Designing a minibinder against a DUF167 domain

An arginine stands out from the strands of the target, a DUF167 domain-containing protein from a Candidatus Aenigmatarchaeota archaeon. It offers a binder both a charged tip to pair with and a long stem to lean against. The site also holds leucines, a methionine, serines, lysines and a loop phenylalanine. Every structure and binding outcome here comes from computation rather than experiment.

Target sequence: MKVYFMFKPCKTDAAFEIVPQGKLDRKKLIKIILDEFGGKILTDADFLTLIDIGQAKISVSKNNKIMIRGIKEEEKAREVANRIMKHFLH

Starting binder, 87 residues: QSLIEVMILENLSIENIYDVLLDMLHFGGDILSSDYKLEEVKTMIKEDKKYIKKYKKQNTKESKKVVKALKKLLKRIKKFEKKLKAQ

Predicted structure:
């Protein structure tokens, strides 16, 4: 059973959208991203949190959809997604 | 604070503003959920128009991209306003 679904929202953008299968705790998700990658929060609005992890920027929506921006290769984007989502497996 | 005002108040680079606008456009329905009241949506429309004017004046390659994204966001916010008025 897949924990999340990943796709490119735009063919020309270096961006991958991650849609978790279930509802996630937004505060826990943001903490995991910061712990995994040592990044900085660039903005934290009601609707969207933007995090700079150096190699990419990660956005988290109010409904826990995730955008990984700045990585062109699907395999590398999936590695980032898996590092985040492993904390919600099982 | 409105969604657009927060981006500007955080003093983000124009590249980060563009990235946030693109992410908002892709997240669309998640951002414009039933949590927003009609008056908040009207404020978002006014601010979107304000920032379209601001970035049009800059007339750079980067600001043109931001204007294009703000115009797309404006269309979506206006659709959402119509939905709220019909309730």
């Amino acid at each position: 059973m897949k924990v999340y679904f990943m796709f490119k929202p735009c063919k020309t953008d270096a961006a991958f959208e991650i849609v978790p299968q279930g509802k996630l705790d937004r505060k826990k998700l943001i903490k995991i991203i910061l712990d995994e990658f040592g990044g900085k929060i660039l903005t934290d609005a009601d609707f969207l949190t933007l995090i700079d992890i150096g190699q990419a920027k990660i956005s988290v929506s109010k409904n826990n959809k995730i955008m990984i921006r700045g990585i062109k290769e699907e395999e590398k984007a999936r590695e980032v997604a898996n590092r985040i989502m492993k904390h919600f497996l099982h | 604070q409105s969604l657009i005002e927060v981006m500007i108040l955080e003093n983000l680079s124009i590249e980060n503003i563009y990235d946030v606008l693109l992410d908002m456009l892709h997240f669309g329905g998640d951002i414009l959920s039933s949590d927003y009241k009609l008056e908040e949506v009207k404020t978002m429309i006014k601010e979107d128009k304000k920032y379209i004017k601001k970035y049009k004046k800059q007339n750079t390659k980067e600001s043109k991209k931001v204007v294009k994204a703000l115009k797309k966001l404006l269309k979506r916010i206006k659709k959402f306003e119509k939905k709220l008025k019909a309730q």

The binder lays its first helix across the strands. Binder D19, L22 and D23 meet that arginine, target R69, while binder V20 rests on target L48 and L50, and binder H26 and F27 cover target M67. Each mutant is made from, and compared with, the working design, meaning the best design so far.

Q: Should I prioritize D23E when choosing which binders to make?

A: No, predicted binding falls. Binder D23, in the first helix, hydrogen-bonds to target S59, forms a salt bridge with R69 and lies against M67. Glutamate keeps these links, but binder N16 loses its hydrogen bond to target K57, and binder V6 and L12 lose contact with target A45 and T43, respectively. The extra methylene probably nudges the binder out of position.

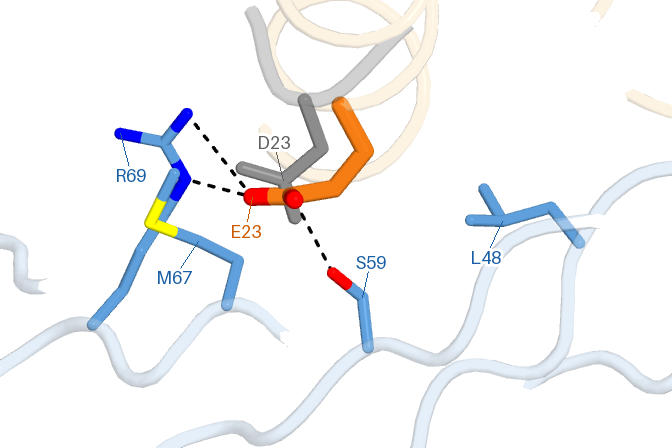
D23E with target L48, S59, M67 and R69, with the old side chain in gray, the new one in orange and target residues in blue. Dashes in these pictures mark polar contacts in a single prediction; a bond that most other predictions lack is treated as absent in the text.

Q: Would you expect N16R to destabilize the binder–target complex?

A: Yes, the complex is predicted to be much less stable. Binder N16, in the first helix, sits against target L50 and hydrogen-bonds to K57. With arginine there, the binder cannot be placed reliably. A long, positive side chain may be hard to fit beside that lysine.

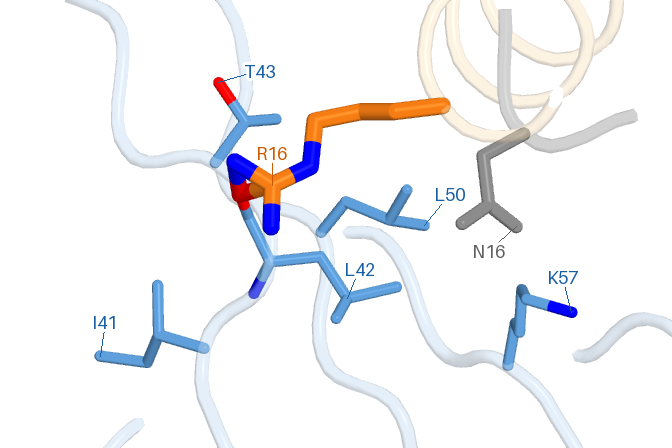
N16R with target I41, L42, T43, L50 and K57.

Q: Does Y36I retain, exceed or fall short of the working design's binding?

A: It retains about the same predicted binding. Binder Y36, in a loop, only grazes target D46 and F47, and isoleucine makes no lasting contact, so there seems little to lose. The swap is not kept.

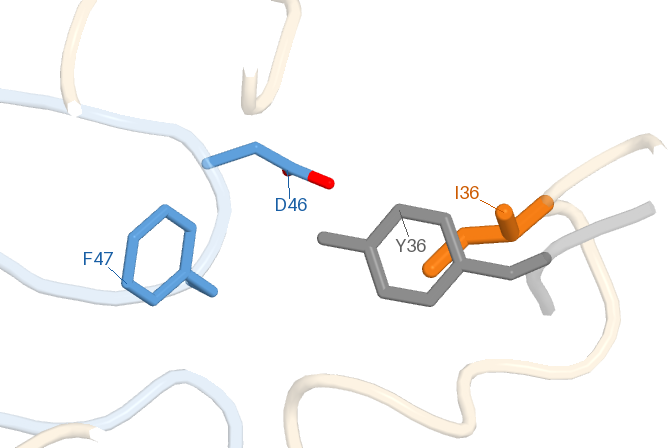
Y36I with target D46 and F47.

Q: If we make Y36F, do we lose affinity?

A: No, predicted affinity is about the same. Without its hydroxyl, the ring settles against target F47, while binder F27 loses contact with target E17. As with isoleucine, binder D23 picks up target L48. Position 36 appears tolerant, and the starting binder remains the working design.

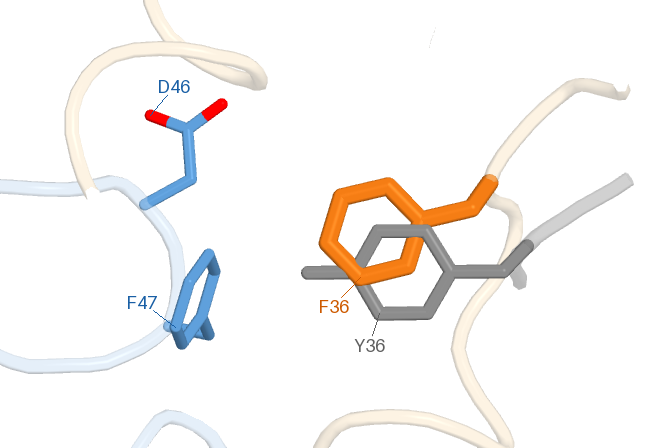
Y36F with target D46 and F47.

Q: Should I prioritize the mutant with L3R and L22Q?

A: Yes, predicted binding rises. Binder L3, in the opening loop, rests on target F47, whereas arginine finds no steady partner in this model. In the first helix, binder L22 leans on target R69, which glutamine only brushes. Elsewhere, binder I8 gains a backbone hydrogen bond to target T43 and binder D23 reaches target L48, though binder V6 leaves target A45. A resettled loop may explain the gain, but neither swap can be credited alone. Both enter the working design.

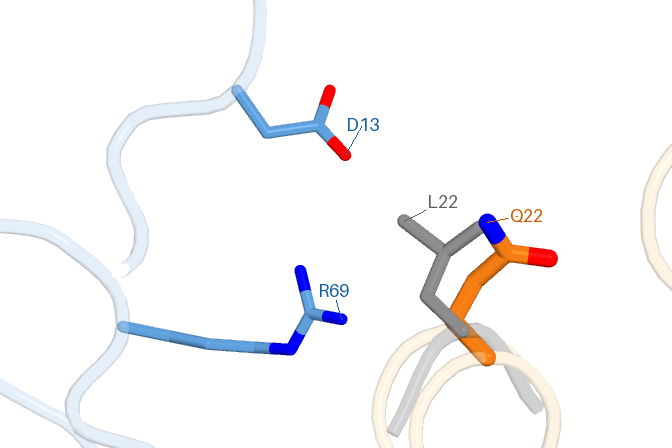
L22Q with target D13 and R69.

Q: Would you expect N16Y with S34W to destabilize the complex?

A: Yes, severe destabilization is predicted, and no dependable bound arrangement emerges. Tyrosine replaces the small binder amide near target L50 and K57, and tryptophan replaces a loop serine that just reaches target K62. Crowding at position 16 would fit both this result and N16R, although S34W may contribute.

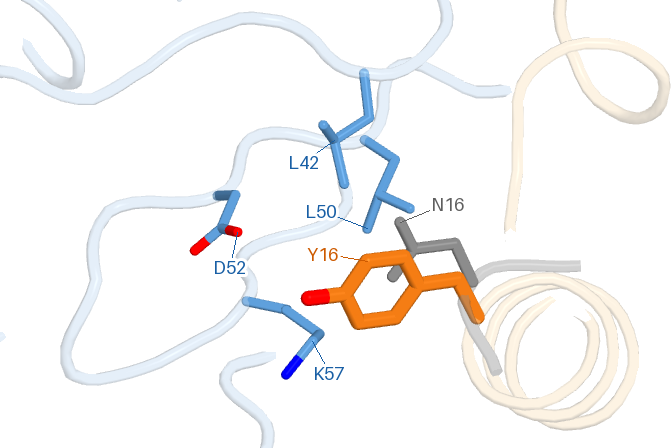
N16Y with target L42, L50, D52 and K57.

Q: Does D23E with D30I retain, exceed or fall short of the working design's binding?

A: It falls far short in the prediction, leaving the binder's placement uncertain. Binder D23 engages target S59 and R69, and binder D30, further along the helix, forms a salt bridge with target K65. Isoleucine cannot pair with a charge, and glutamate lengthens a side chain that already seems to fit. Their shares of the loss cannot be separated here.

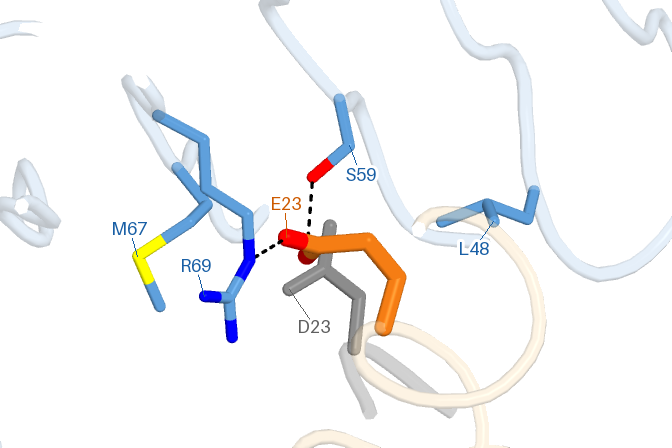
D23E with target L48, S59, M67 and R69.

Q: If we make I8E and D30W, do we lose affinity?

A: Yes, predicted affinity falls. Binder I8, in the opening loop, touches target A45 and makes a backbone hydrogen bond to T43, while glutamate merely skims T43. Binder W30 trades the salt bridge with target K65 for contact with F47. Binder I31 comes off that phenylalanine, and binder D23 off target L48. The new ring may simply displace existing packing, but either swap could be responsible.

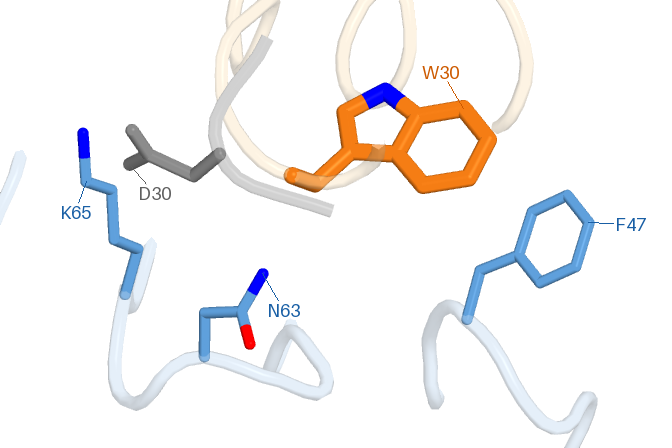
D30W with target F47, N63 and K65.

Q: Should I prioritize D23E alone, now that L3R and L22Q are in place?

A: No, predicted binding drops sharply. Binder D23 nestles against target L48 and M67 while bonding to S59 and R69, and the glutamate mutant yields no trustworthy placement. This swap can therefore cause a large loss without D30I.

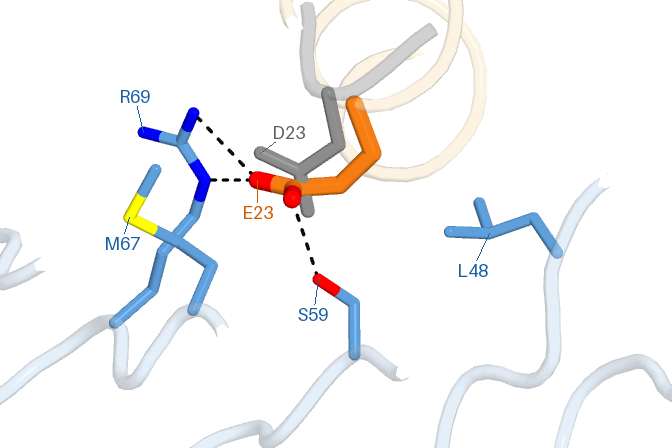
D23E with target L48, S59, M67 and R69.

Q: Would you expect E40Q to destabilize the complex?

A: No, the complex is predicted to be more stable. Binder position 40, in the second helix, has no steady target contact before or after, so contacts do not explain the gain. Removing a negative charge might ease repulsion from target D46, but that is conjecture. E40Q joins the working design.

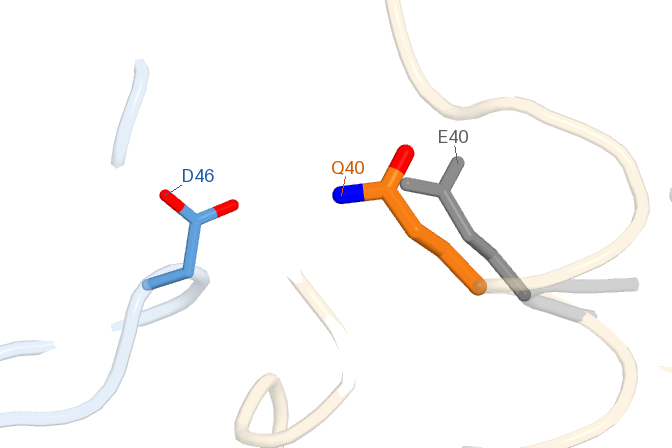
E40Q with target D46.

Q: With E40Q in place, does D23E retain, exceed or fall short of the working design's binding?

A: Its computed binding falls far short. Binder D23 still links target S59 and R69, and with glutamate the model again cannot settle where the binder sits. The charge is unchanged, which points to length as the problem.

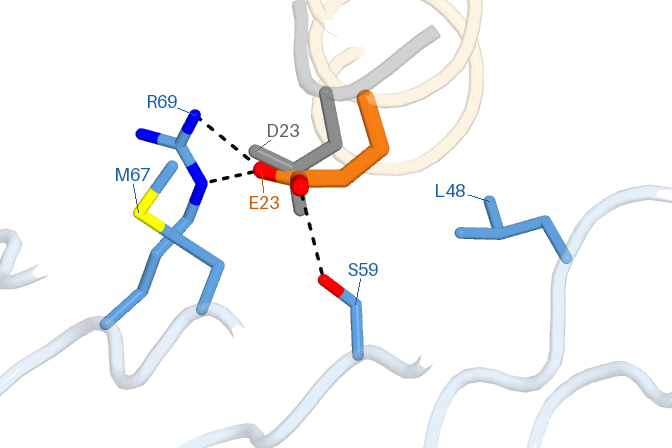
D23E with target L48, S59, M67 and R69.

Q: If we make E47Y, do we lose affinity?

A: Yes, predicted affinity falls steeply. Binder E47, in the second helix, makes no lasting contact with the target, yet the tyrosine mutant has no reliable bound position. Contacts offer no explanation, though an effect on the binder's own fold is possible.

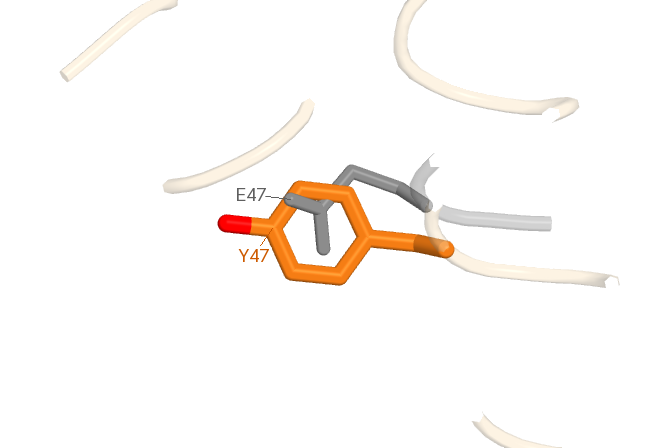
E47Y, with no target residue close enough to be drawn.

Q: Should I prioritize D19I?

A: Yes, predicted binding rises. Binder D19, in the first helix, forms a salt bridge with target K57 and touches R69. Isoleucine gives up the bridge and lies against target L50 and R69. Binder N16 now leans on target K57, while binder D23 stops packing against target R69 but keeps their salt bridge. A branched hydrocarbon probably suits the leucine and the arginine's stem better than a charge does. D19I is carried forward.

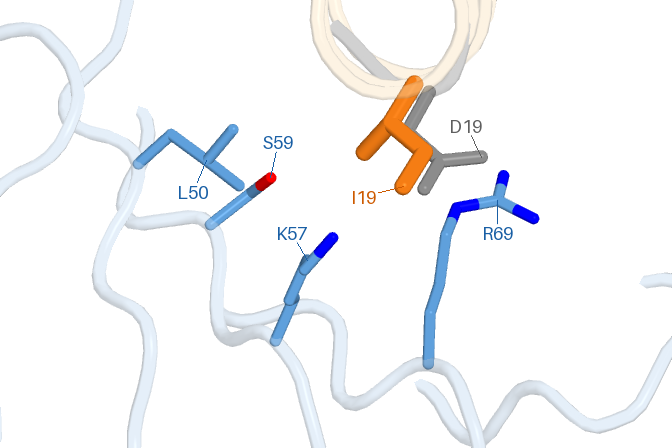
D19I with target L50, K57, S59 and R69.

Q: Would you expect D23E to destabilize the complex once D19I is present?

A: Yes, a large loss of stability is predicted. Glutamate reproduces the aspartate's contacts with target L48, S59, M67 and R69. However, binder V20 loses target L50, binder F27 loses target L48, and binder Y36 no longer packs against target D46. The longer side chain seems to keep its own partners at its neighbors' expense.

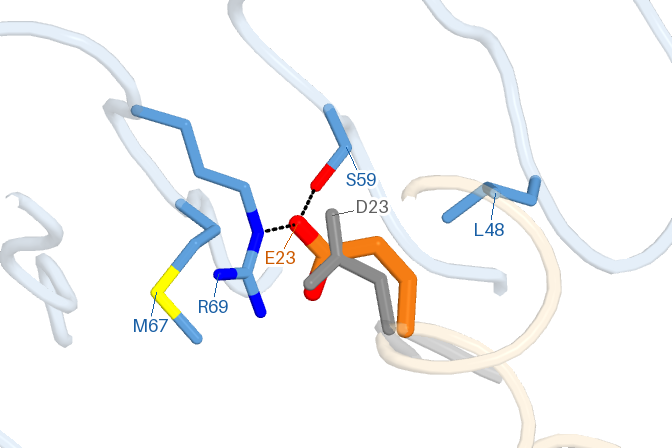
D23E with target L48, S59, M67 and R69.

Q: Does D23E with E62F retain, exceed or fall short of the working design's binding?

A: It is predicted to fall far short. Binder position 62, in the third helix, has no steady target contact with either side chain. Binder E23 keeps its polar links and adds packing against target R69, but binder N16 and V20 lift off target L50, and binder F27 off target L48. This resembles D23E alone, with no sign of rescue by E62F.

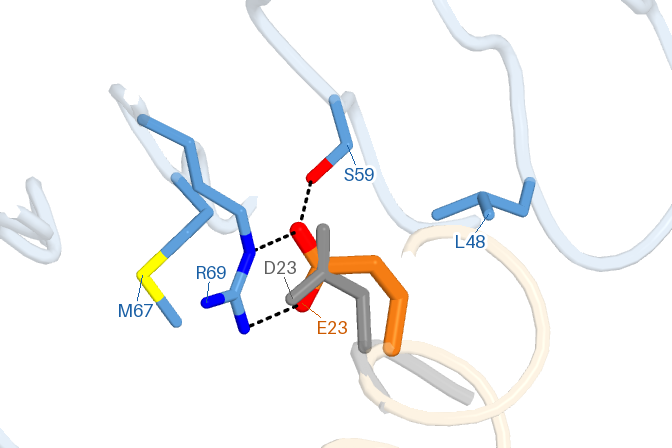
D23E with target L48, S59, M67 and R69.

Q: If we make D35P, do we lose affinity?

A: Yes, modeled affinity falls. In the working design, binder loop residue D35 only brushes target K62, and proline does the same, so contacts leave the loss unexplained. Proline may restrict the loop, or the lost charge may matter near the lysine.

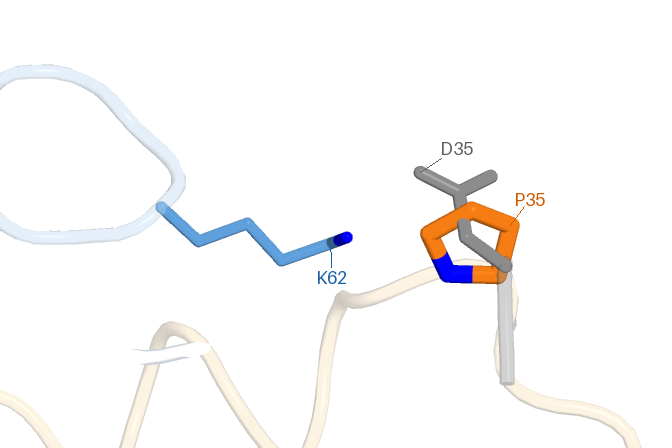
D35P with target K62.

Q: Should I prioritize M24L?

A: No, predicted binding falls. Binder M24, in the first helix, rests on target F47. Leucine touches both target F47 and L48, but binder I19 shifts from target L50 to K57, and binder Y36 loses its packing against target D46 and K62. Flexible, unbranched methionine may fit with less disturbance to its neighbors.

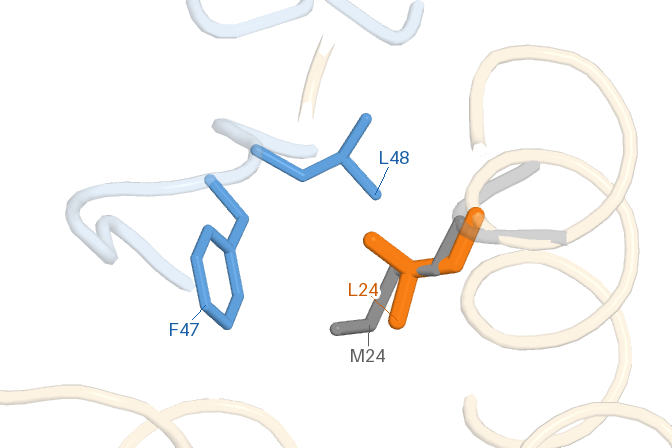
M24L with target F47 and L48.

The best design overall carries L3R, D19I, L22Q and E40Q. Its predicted binding is far better than the starting binder's, and its interface is modeled with confidence. In that model, binder R3 forms a salt bridge with target D44.

Final sequence: QSRIEVMILENLSIENIYIVLQDMLHFGGDILSSDYKLEQVKTMIKEDKKYIKKYKKQNTKESKKVVKALKKLLKRIKKFEKKLKAQ

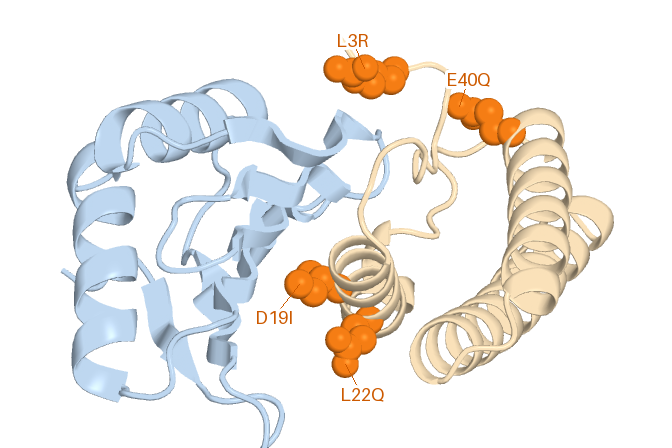
The whole final complex, with the target in pale blue, the binder in pale orange and the side chains that differ from the start as orange spheres.

Against this target, the predictions favor a helix that fits closely across the strands. They favor aspartate at binder position 23, linking target S59 and R69, a small amide at binder 16 beside target K57, and hydrophobic isoleucine at binder 19 against target L50. Methionine is preferred to leucine at binder 24, by target F47. Binder V20 and F27 supply nonpolar packing around target L48, though neither is varied here. Aspartate at binder 30 pairs with target K65 and looks worth keeping, although it is only replaced alongside other swaps. Around this core, the predictions favor binder R3 and Q22 as a pair, along with Q40, and they tolerate isoleucine or phenylalanine at binder 36.

The predictions argue most consistently against glutamate at binder 23, which can keep its own bonds while packing elsewhere loosens. They also disfavor bulky side chains at binder 16, proline at binder 35 and tyrosine at binder 47, even though the last of these positions makes no steady contact with the target.